# Shaping a nanobody to a helical site on a Dyella CdiI protein

The site on this CdiI immunity protein domain-containing protein from Dyella mixes greasy and charged chemistry. A helix carries tryptophan, valine and alanines beside arginines and an aspartate, with a loop at either end. A binder has to cover the nonpolar surface without stranding the charges away from water. All structures and binding effects here are computed estimates that still await experimental confirmation.

Target sequence: MGRLDQFFGGYFHQDWSEDDSSWQAVVWRYRADGMGAEAGLVAEEIVQLINRNPDDDSLAAKLNQLGCFYWPGAKDLYRAWLFEVADALR

Starting nanobody (VHH): QVQLVETGGGLVQAGGSLRLSCAASGNISGIKGMGWFRQAPGKQRELVAAILADGGTIYADSVKGRFTISRDNTKGSVYLQMNSLKPEDTAVYYCAALVRISSSRLVEYWGRGTQVTVSS

The two are predicted to dock like this:
Amino acid sequence: MGRLDQFFGGYFHQDWSEDDSSWQAVVWRYRADGMGAEAGLVAEEIVQLINRNPDDDSLAAKLNQLGCFYWPGAKDLYRAWLFEVADALR
Amino acid sequence: QVQLVETGGGLVQAGGSLRLSCAASGNISGIKGMGWFRQAPGKQRELVAAILADGGTIYADSVKGRFTISRDNTKGSVYLQMNSLKPEDTAVYYCAALVRISSSRLVEYWGRGTQVTVSS
């Protein structure tokens, strides 16, 4: 559907850790799949997602709606993780 | 078919440096990215660093600022410069390549690995 649905739902699905050892490996595979121009647009949308969800609970809920099964250890760690993902996609 | 050969591993004291090399051979035209993974005893293999065909790089958090991945475009070789080594960097380091073999298939090739041991 949307870019973030395809990214989080497609690459951070419920069994993502069966295929990749870390989120960095997921991002590496995503970029290698030949979606280079798309990766930059995903990064921009991630920053917009962060800005539109200043509350940690709302950010976590939105990621869940997008199909993201990555768990950083606590809800308040999602924000920093998303900035790192956006940086890795650029 | 792609073949990957790692060199440059060894024993080094904490704070020291090593440079790993990975040579790719065979049908290398479809390589979309190359990188380094490591596996310590009893742990899951993890991405250390990768470089994509467009030159973009990715690093694990634990190695940012200490390790640098680079590529020799003329030789199709990938290097990992490892500085400020710590005992926790001890692992077998594997070179990996992602190769597009069709419009819908991306396949992983792996080297045999090279041991890096960092003594305290």

Numbering runs sequentially along each chain, with no antibody scheme. Mutations are always in the binder, and each mutant is built on and compared with the working design, the best so far. Initially this is the starting nanobody, which has no reliable predicted binding mode.

## Mutant 1

Assuming the binder acquires Gly33→Ser and Gly35→Phe in CDR1 and Leu106→Ile in CDR3, the complex is predicted to be less stable. Two glycines gain side chains, but neither version docks convincingly, so contacts cannot explain the decline.

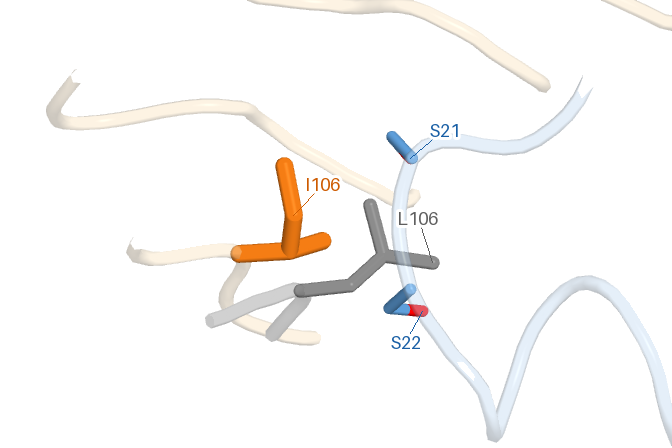
Leu106→Ile near target Ser21 and Ser22, with the old binder laid onto the new pose; old side chains are gray, new ones orange and target residues blue. Only one of the repeated predictions is pictured each time, with dashes for its possible hydrogen bonds; the description keeps to bonds found in a majority of the models.

## Mutant 2

For Gly35→Asn in CDR1 with Ile51→Val, Ile58→Tyr and Tyr59→Phe in CDR2, the computed result is a loss in binding. The placement on the target remains uncertain, leaving no dependable contacts to interpret.

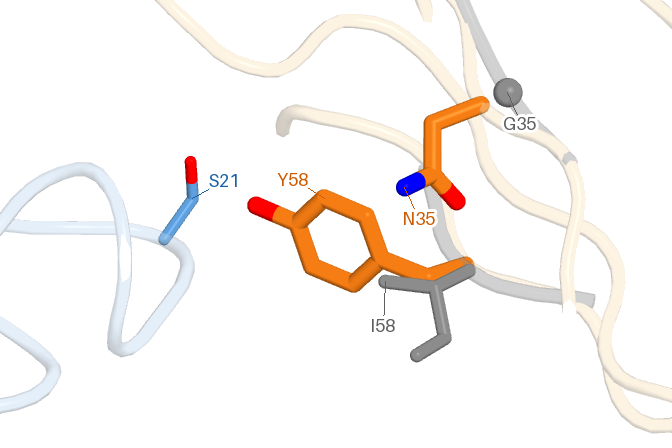
Ile58→Tyr and Gly35→Asn near target Ser21, with the old binder laid onto the new pose.

## Mutant 3

Lys32→Asp, Leu52→Ile, Tyr59→His and Leu106→Phe add up to a predicted setback. The set spans all three CDRs and reverses a charge in CDR1. Again no trustworthy complex emerges, and the starting nanobody stays the working design.

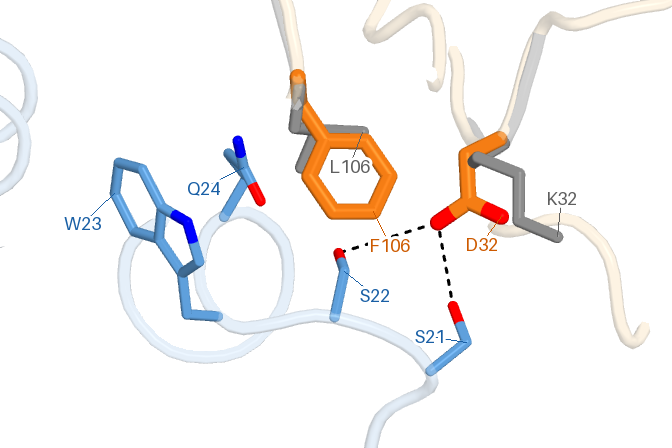
Leu106→Phe and Lys32→Asp near target Ser21 through Gln24, with the old binder laid onto the new pose.

## Mutant 4

Ala50→Gly and Leu52→Gly in CDR2, with Glu108→Asp in CDR3, give a far better predicted binder, and a defined interface appears. Gly50 grazes target Trp28, Gly52 makes no consistent contact, and Asp108 forms a salt bridge with target Arg29. All three residues shrink, which may let the helix approach, though their contributions cannot be separated. This becomes the working design.

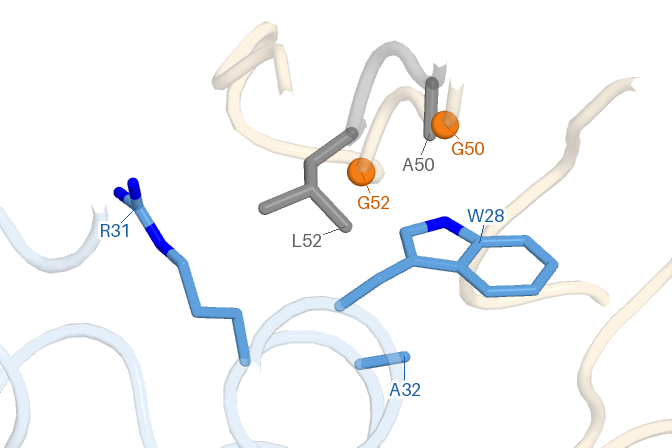
Leu52→Gly and Ala50→Gly with target Trp28, Arg31 and Ala32.

## Mutant 5

With Lys32→Arg in CDR1 and Ile51→Trp in CDR2, modelled binding improves. Lys32 only rests against target Ala32. Arg32 keeps that contact and hydrogen-bonds to the backbone of target Ala32 and Gly34, plausibly because its guanidinium can span several carbonyls at the helix end.

Trp51 retains the backbone hydrogen bond that Ile51 makes to target Trp28, while binder Met34 loses its own. Both mutations are carried forward.

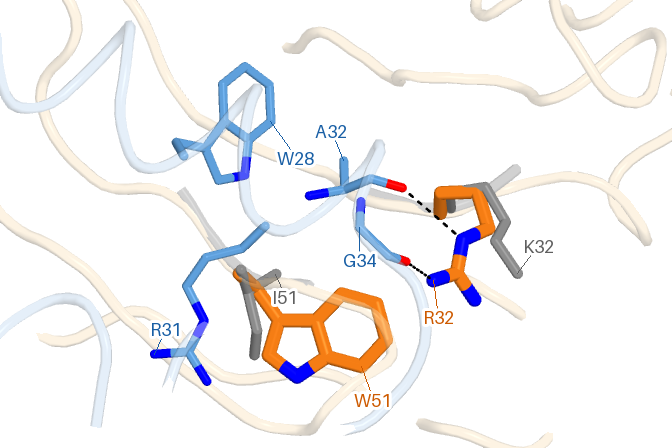
Lys32→Arg and Ile51→Trp with target Trp28, Arg31, Ala32 and Gly34.

## Mutant 6

Asp54→Glu in CDR2 and Leu98→Tyr in CDR3 sharply reduce predicted binding. In the working design, Asp54 forms a salt bridge with target Arg31, and Leu98 lies against target Trp28, Arg29 and Ala32. Both replacements are larger and may disturb this fit, but the mutant has no reliable pose to show how.

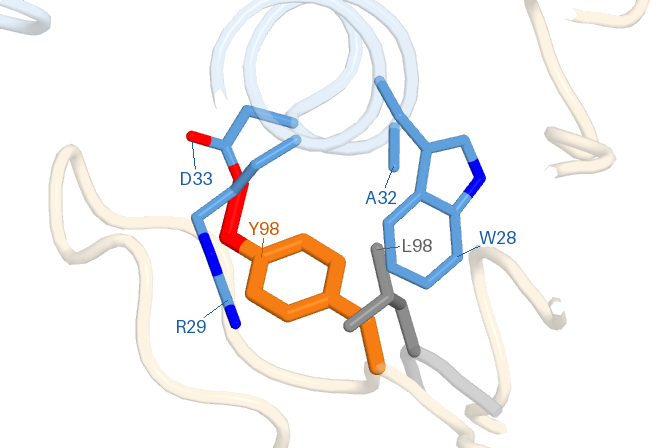
Leu98→Tyr with target Trp28, Arg29, Ala32 and Asp33.

## Mutant 7

If the binder takes on Asp54→Thr, Tyr59→Asp, Leu106→Ile and Asp108→Tyr, the complex is expected to be much less stable. The salt bridges to target Arg31 and Arg29 both vanish. Thr54 merely brushes target Arg31 and Gly36, while Tyr108 hydrogen-bonds to target Asp20 and leans on target Trp28.

Positions 59 and 106 keep their contacts, but binder Asp61 loses its hydrogen bond to target Gln24. The new interactions apparently fail to repay these polar losses.

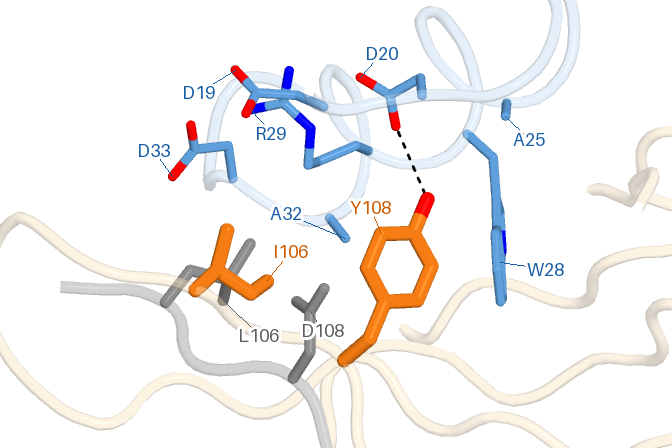
Leu106→Ile and Asp108→Tyr with target Asp20, Trp28, Arg29, Ala32 and Asp33.

## Mutant 8

For Gly50→Ala, Tyr59→Trp, Arg100→Lys and Leu106→Asp, the computed result is a large loss, with no credible docking. In the working design, CDR3 grips target Asp33: Arg100 supplies a salt bridge and a hydrogen bond to its backbone, and Leu106 covers it along with target Ala32. Lysine offers fewer hydrogen-bond donors, and Asp106 would bring like charges together. Either could matter, as could the added bulk in CDR2.

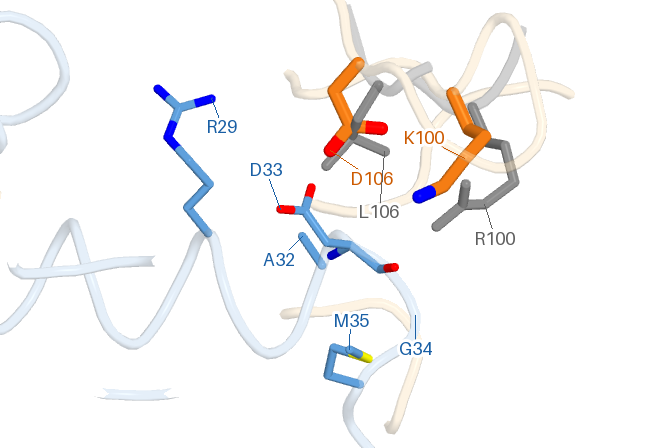
Leu106→Asp and Arg100→Lys with target Arg29 and Ala32 through Met35.

## Mutant 9

Gly52→Ile and Asp54→Glu in CDR2, with Ile101→Val and Arg105→Glu in CDR3, amount to a predicted improvement. Ile52 reaches target Arg31, where glycine offers no steady contact. Glu54 gives up the salt bridge to that arginine, instead lying on target Met35 and hydrogen-bonding to the backbone of target Gly36. Binder Gly55 gains a backbone hydrogen bond to target Arg31.

Positions 101 and 105 have no lasting target contact before or after, so a better-seated CDR2 is the likelier explanation. All four mutations enter the working design.

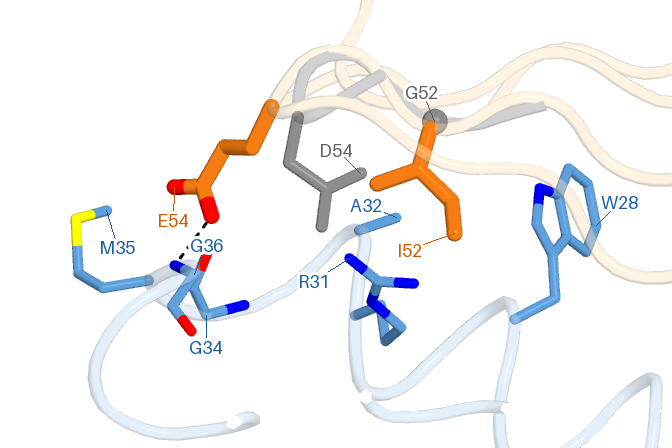
Asp54→Glu and Gly52→Ile with target Trp28, Arg31, Met35 and Gly36.

## Mutant 10

Leu98→Tyr and Asp108→Gln, both in CDR3, yield a better predicted binder and are kept. Tyr98 covers the same target residues as leucine (Trp28, Arg29 and Ala32) with a broader, aromatic surface. Gln108 just skims target Trp28, and the salt bridge to target Arg29 goes. Binder Ile52 now also meets target Trp28, while binder Gln44 leaves target Ser21.

Closer packing may outweigh the lost charge pair. Tyr98 and Glu54 also occur together in mutant 6, so their value seems to depend on the surrounding residues.

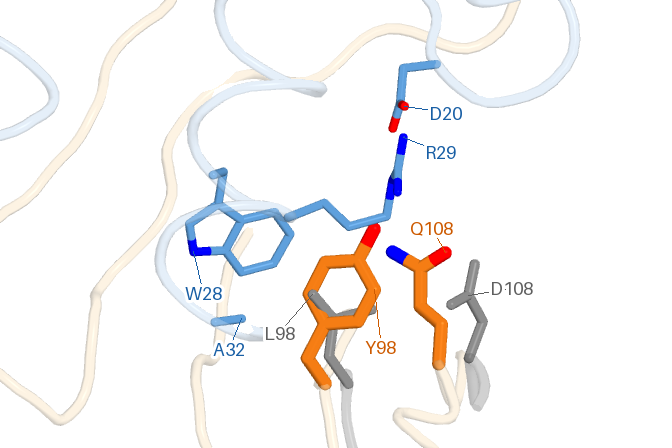
Leu98→Tyr and Asp108→Gln with target Asp20, Trp28, Arg29 and Ala32.

## Mutant 11

With Arg32→Gln and Gly50→Ile, modelled binding is severely impaired and the pose becomes uncertain. Glutamine is shorter than arginine and uncharged, so it may not reproduce the bonds to the backbone of target Ala32 and Gly34. Isoleucine could also crowd target Trp28, which even Gly50 grazes.

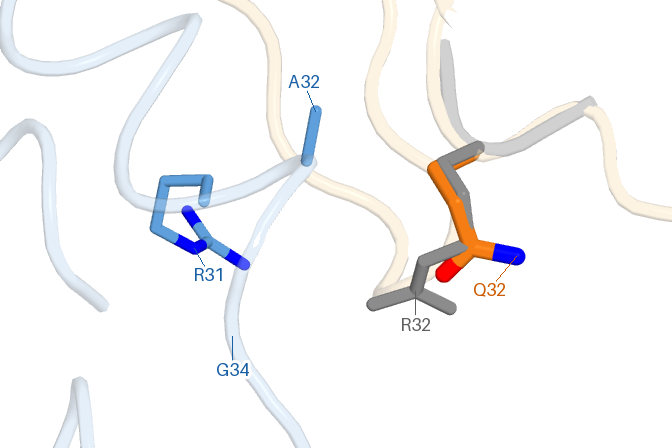
Arg32→Gln near target Arg31, Ala32 and Gly34, with the mutant laid onto the earlier design's pose.

## Mutant 12

Arg32→Tyr, Tyr98→Phe and Leu106→Arg greatly reduce predicted binding, and no dependable complex remains. The set removes the guanidinium at the helix end, drops the hydroxyl from the ring beside target Trp28, and puts a charge where leucine covers target Ala32 and Asp33. The blame cannot be assigned to any one.

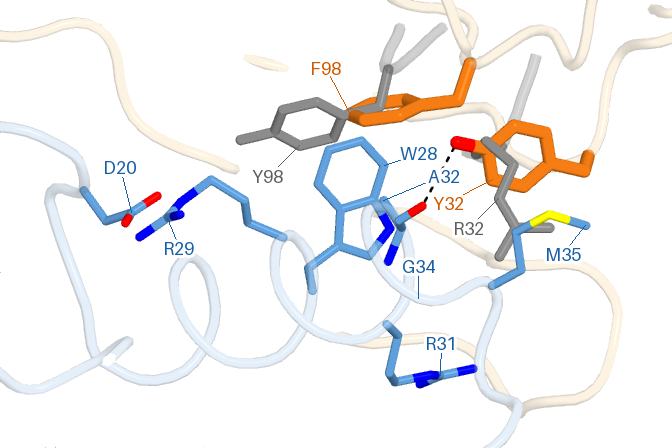
Tyr98→Phe and Arg32→Tyr with target Trp28, Arg29, Ala32 and Gly34.

## Mutant 13

Assuming CDR1 acquires Arg32→Val and Gly33→Phe, the complex is predicted to be far less stable. Valine's side chain cannot donate hydrogen bonds, and phenylalanine adds a ring where Gly33 already brushes target Trp28. Lost bonding and crowding are both plausible, though the docking is too uncertain to tell.

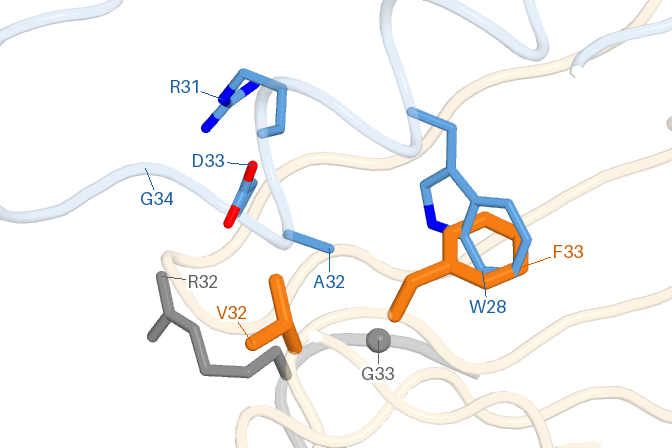
Arg32→Val and Gly33→Phe near target Trp28 and Arg31 through Gly34, with the mutant laid onto the earlier design's pose.

## Mutant 14

For Gly35→Leu, Arg100→Tyr and Leu106→Trp, the computed result is a steep loss, without a settled binding mode. Tyrosine cannot replace the salt bridge from Arg100 to target Asp33. The other mutations add bulk where Gly35 skims target Trp28 and Leu106 meets target Ala32 and Asp33, perhaps more than fits.

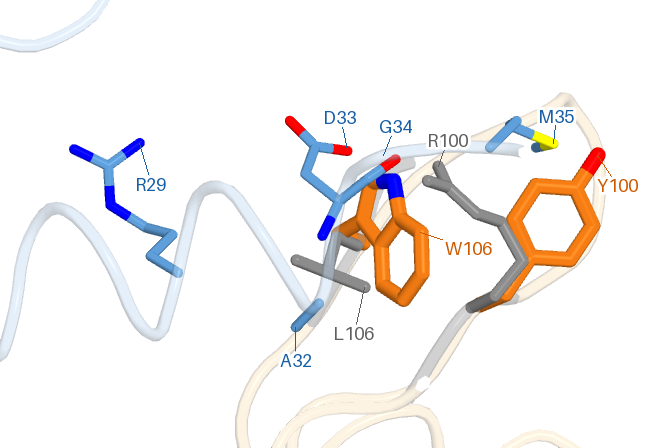
Leu106→Trp and Arg100→Tyr near target Arg29 and Ala32 through Met35, with the mutant laid onto the earlier design's pose.

## Mutant 15

Arg32→Ile and Ser103→Pro are a major predicted setback. Ile32 still sits against target Ala32, but the hydrogen bonds to the target backbone disappear, as does the salt bridge from binder Arg100 to target Asp33. This suggests that nonpolar contact alone is insufficient at position 32. Position 103 has no steady target contact in either form, though proline could reshape CDR3.

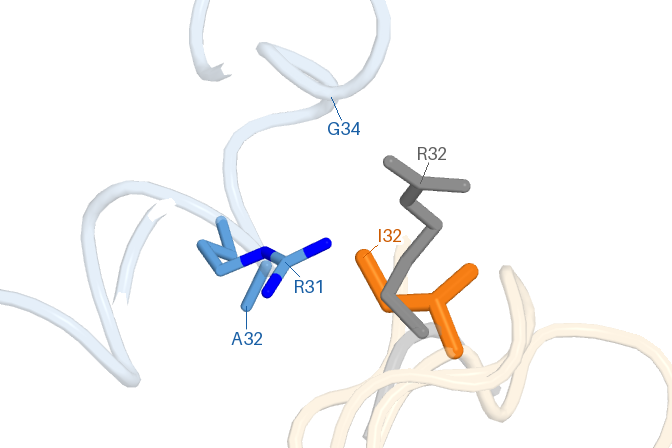
Arg32→Ile with target Arg31, Ala32 and Gly34.

## Mutant 16

Ile52→Ser, Tyr98→Ile and Leu106→Thr make a much worse predicted binder. Ser52 trades packing on target Trp28 and Arg31 for a hydrogen bond to that arginine. Thr106 likewise trades its packing for a hydrogen bond to target Asp33. Ile98 keeps tyrosine's partners.

Binder Glu54 gains contact with target Gly36, but binder Arg100 loses its salt bridge. Small polar groups appear to be poor substitutes for the lost nonpolar cover.

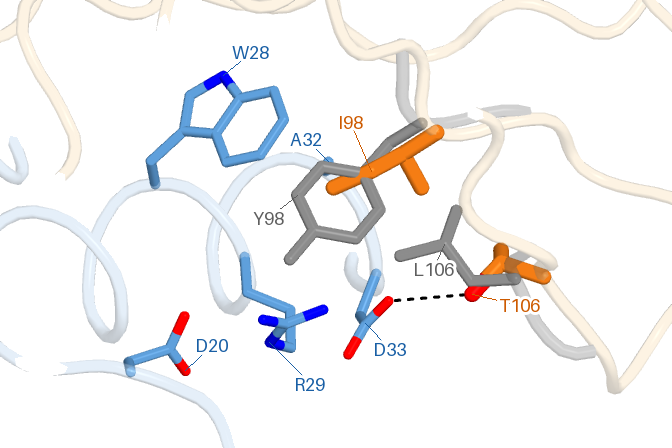
Tyr98→Ile and Leu106→Thr with target Trp28, Arg29, Ala32 and Asp33.

## Mutant 17

With Gly50→Thr, Glu54→Asp, Tyr98→Lys and Leu106→Val, modelled binding is heavily impaired. Thr50 presses on target Trp28, and Asp54, like Glu54 in the working design, makes only glancing contacts. Lys98 keeps tyrosine's partners but brings a positive charge beside target Arg29. Val106 reaches target Ala32 but no longer Asp33.

Binder Arg32 gains a hydrogen bond to the backbone of target Arg31, and binder Ile52 meets target Ala32. However, binder Gly55 loses its backbone bond and binder Arg100 its salt bridge, which may cost more.

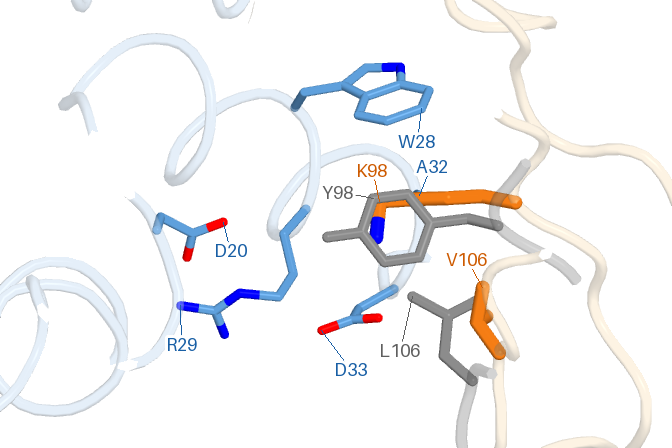
Tyr98→Lys and Leu106→Val with target Trp28, Arg29, Ala32 and Asp33.

## Mutant 18

Met34→Trp, Tyr98→Trp and Leu106→Trp cut predicted binding drastically, leaving no convincing pose. In the working design, Met34 brushes target Trp28, while Tyr98 and Leu106 already lie against the helix. Three indole rings probably overfill this space.

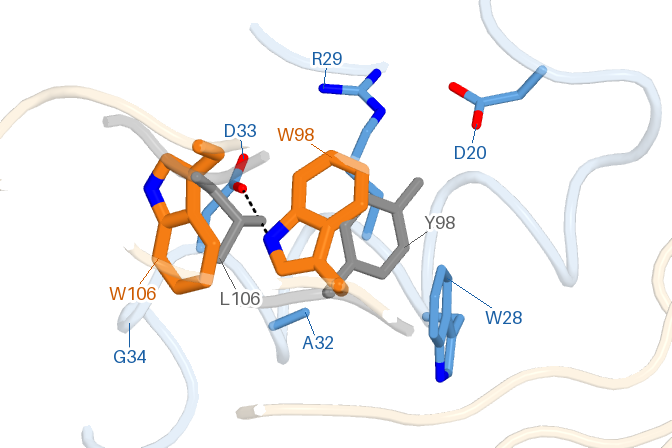
Tyr98→Trp and Leu106→Trp with target Trp28, Arg29, Ala32 and Asp33.

## Mutant 19

If the binder acquires Tyr59→Thr and Leu106→Arg, the complex is expected to be much less stable. Thr59 gives up a faint contact with target Gln24. Arg106 replaces leucine's packing with a salt bridge to target Asp33, which binder Tyr98 now also touches and hydrogen-bonds. Binder Gln108 settles against target Trp28.

Meanwhile, binder Arg32 and Arg100 lose their hydrogen bonds to the backbone of target Gly34 and Asp33, respectively, and binder Ile58 leaves target Ala88. The new charge pair may come at the expense of the wider fit.

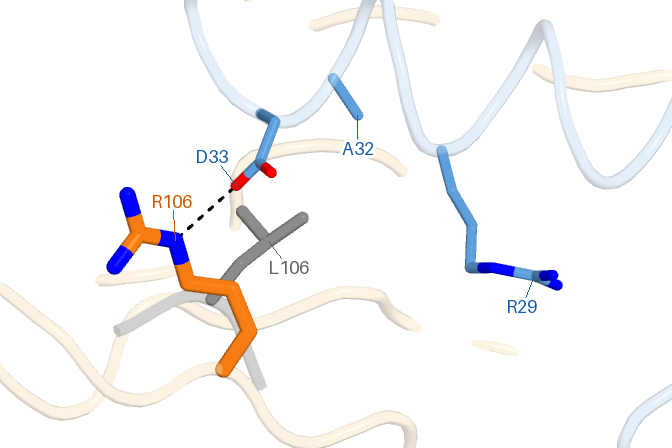
Leu106→Arg with target Arg29, Ala32 and Asp33.

## What the target asks of a binder

Mutant 10 is the best design overall, with a confidently modelled interface and far better predicted binding than the start.

Final sequence: QVQLVETGGGLVQAGGSLRLSCAASGNISGIRGMGWFRQAPGKQRELVAGWIAEGGTIYADSVKGRFTISRDNTKGSVYLQMNSLKPEDTAVYYCAAYVRVSSSELVQYWGRGTQVTVSS

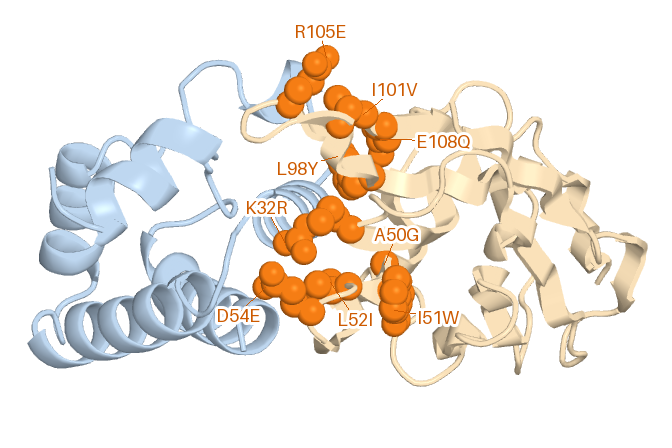
The whole final complex, with the target pale blue, the binder pale orange and side chains that differ from the start as orange spheres.

The predictions favor nonpolar and aromatic cover around target Trp28, supplied by binder Phe37, Leu47, Ile52, Ile58 and Tyr98. Nearby, binder positions 33, 35 and 50 seem best left as glycine, although larger residues are only tested alongside other mutations.

At the helix end, the predictions favor arginine at binder position 32 to bond with the target backbone, arginine at 100 to pair with target Asp33, and leucine at 106 to cover target Ala32 and Asp33. Salt bridges to target Arg29 and Arg31 appear dispensable when packing improves.

Backbone hydrogen bonds complete the modelled fit, from binder Arg45 and Leu47 to target Ser21, binder Trp51 to target Trp28, and binder Gly55 to target Arg31. Binder Asp61 hydrogen-bonds to target Gln24 but sits near the like charge of target Glu84, a possible weakness left untested.

The combinations to avoid, according to the predictions, are those that remove binder Arg32 or Arg100, crowd target Trp28, or put polar, charged or oversized side chains at binder position 106.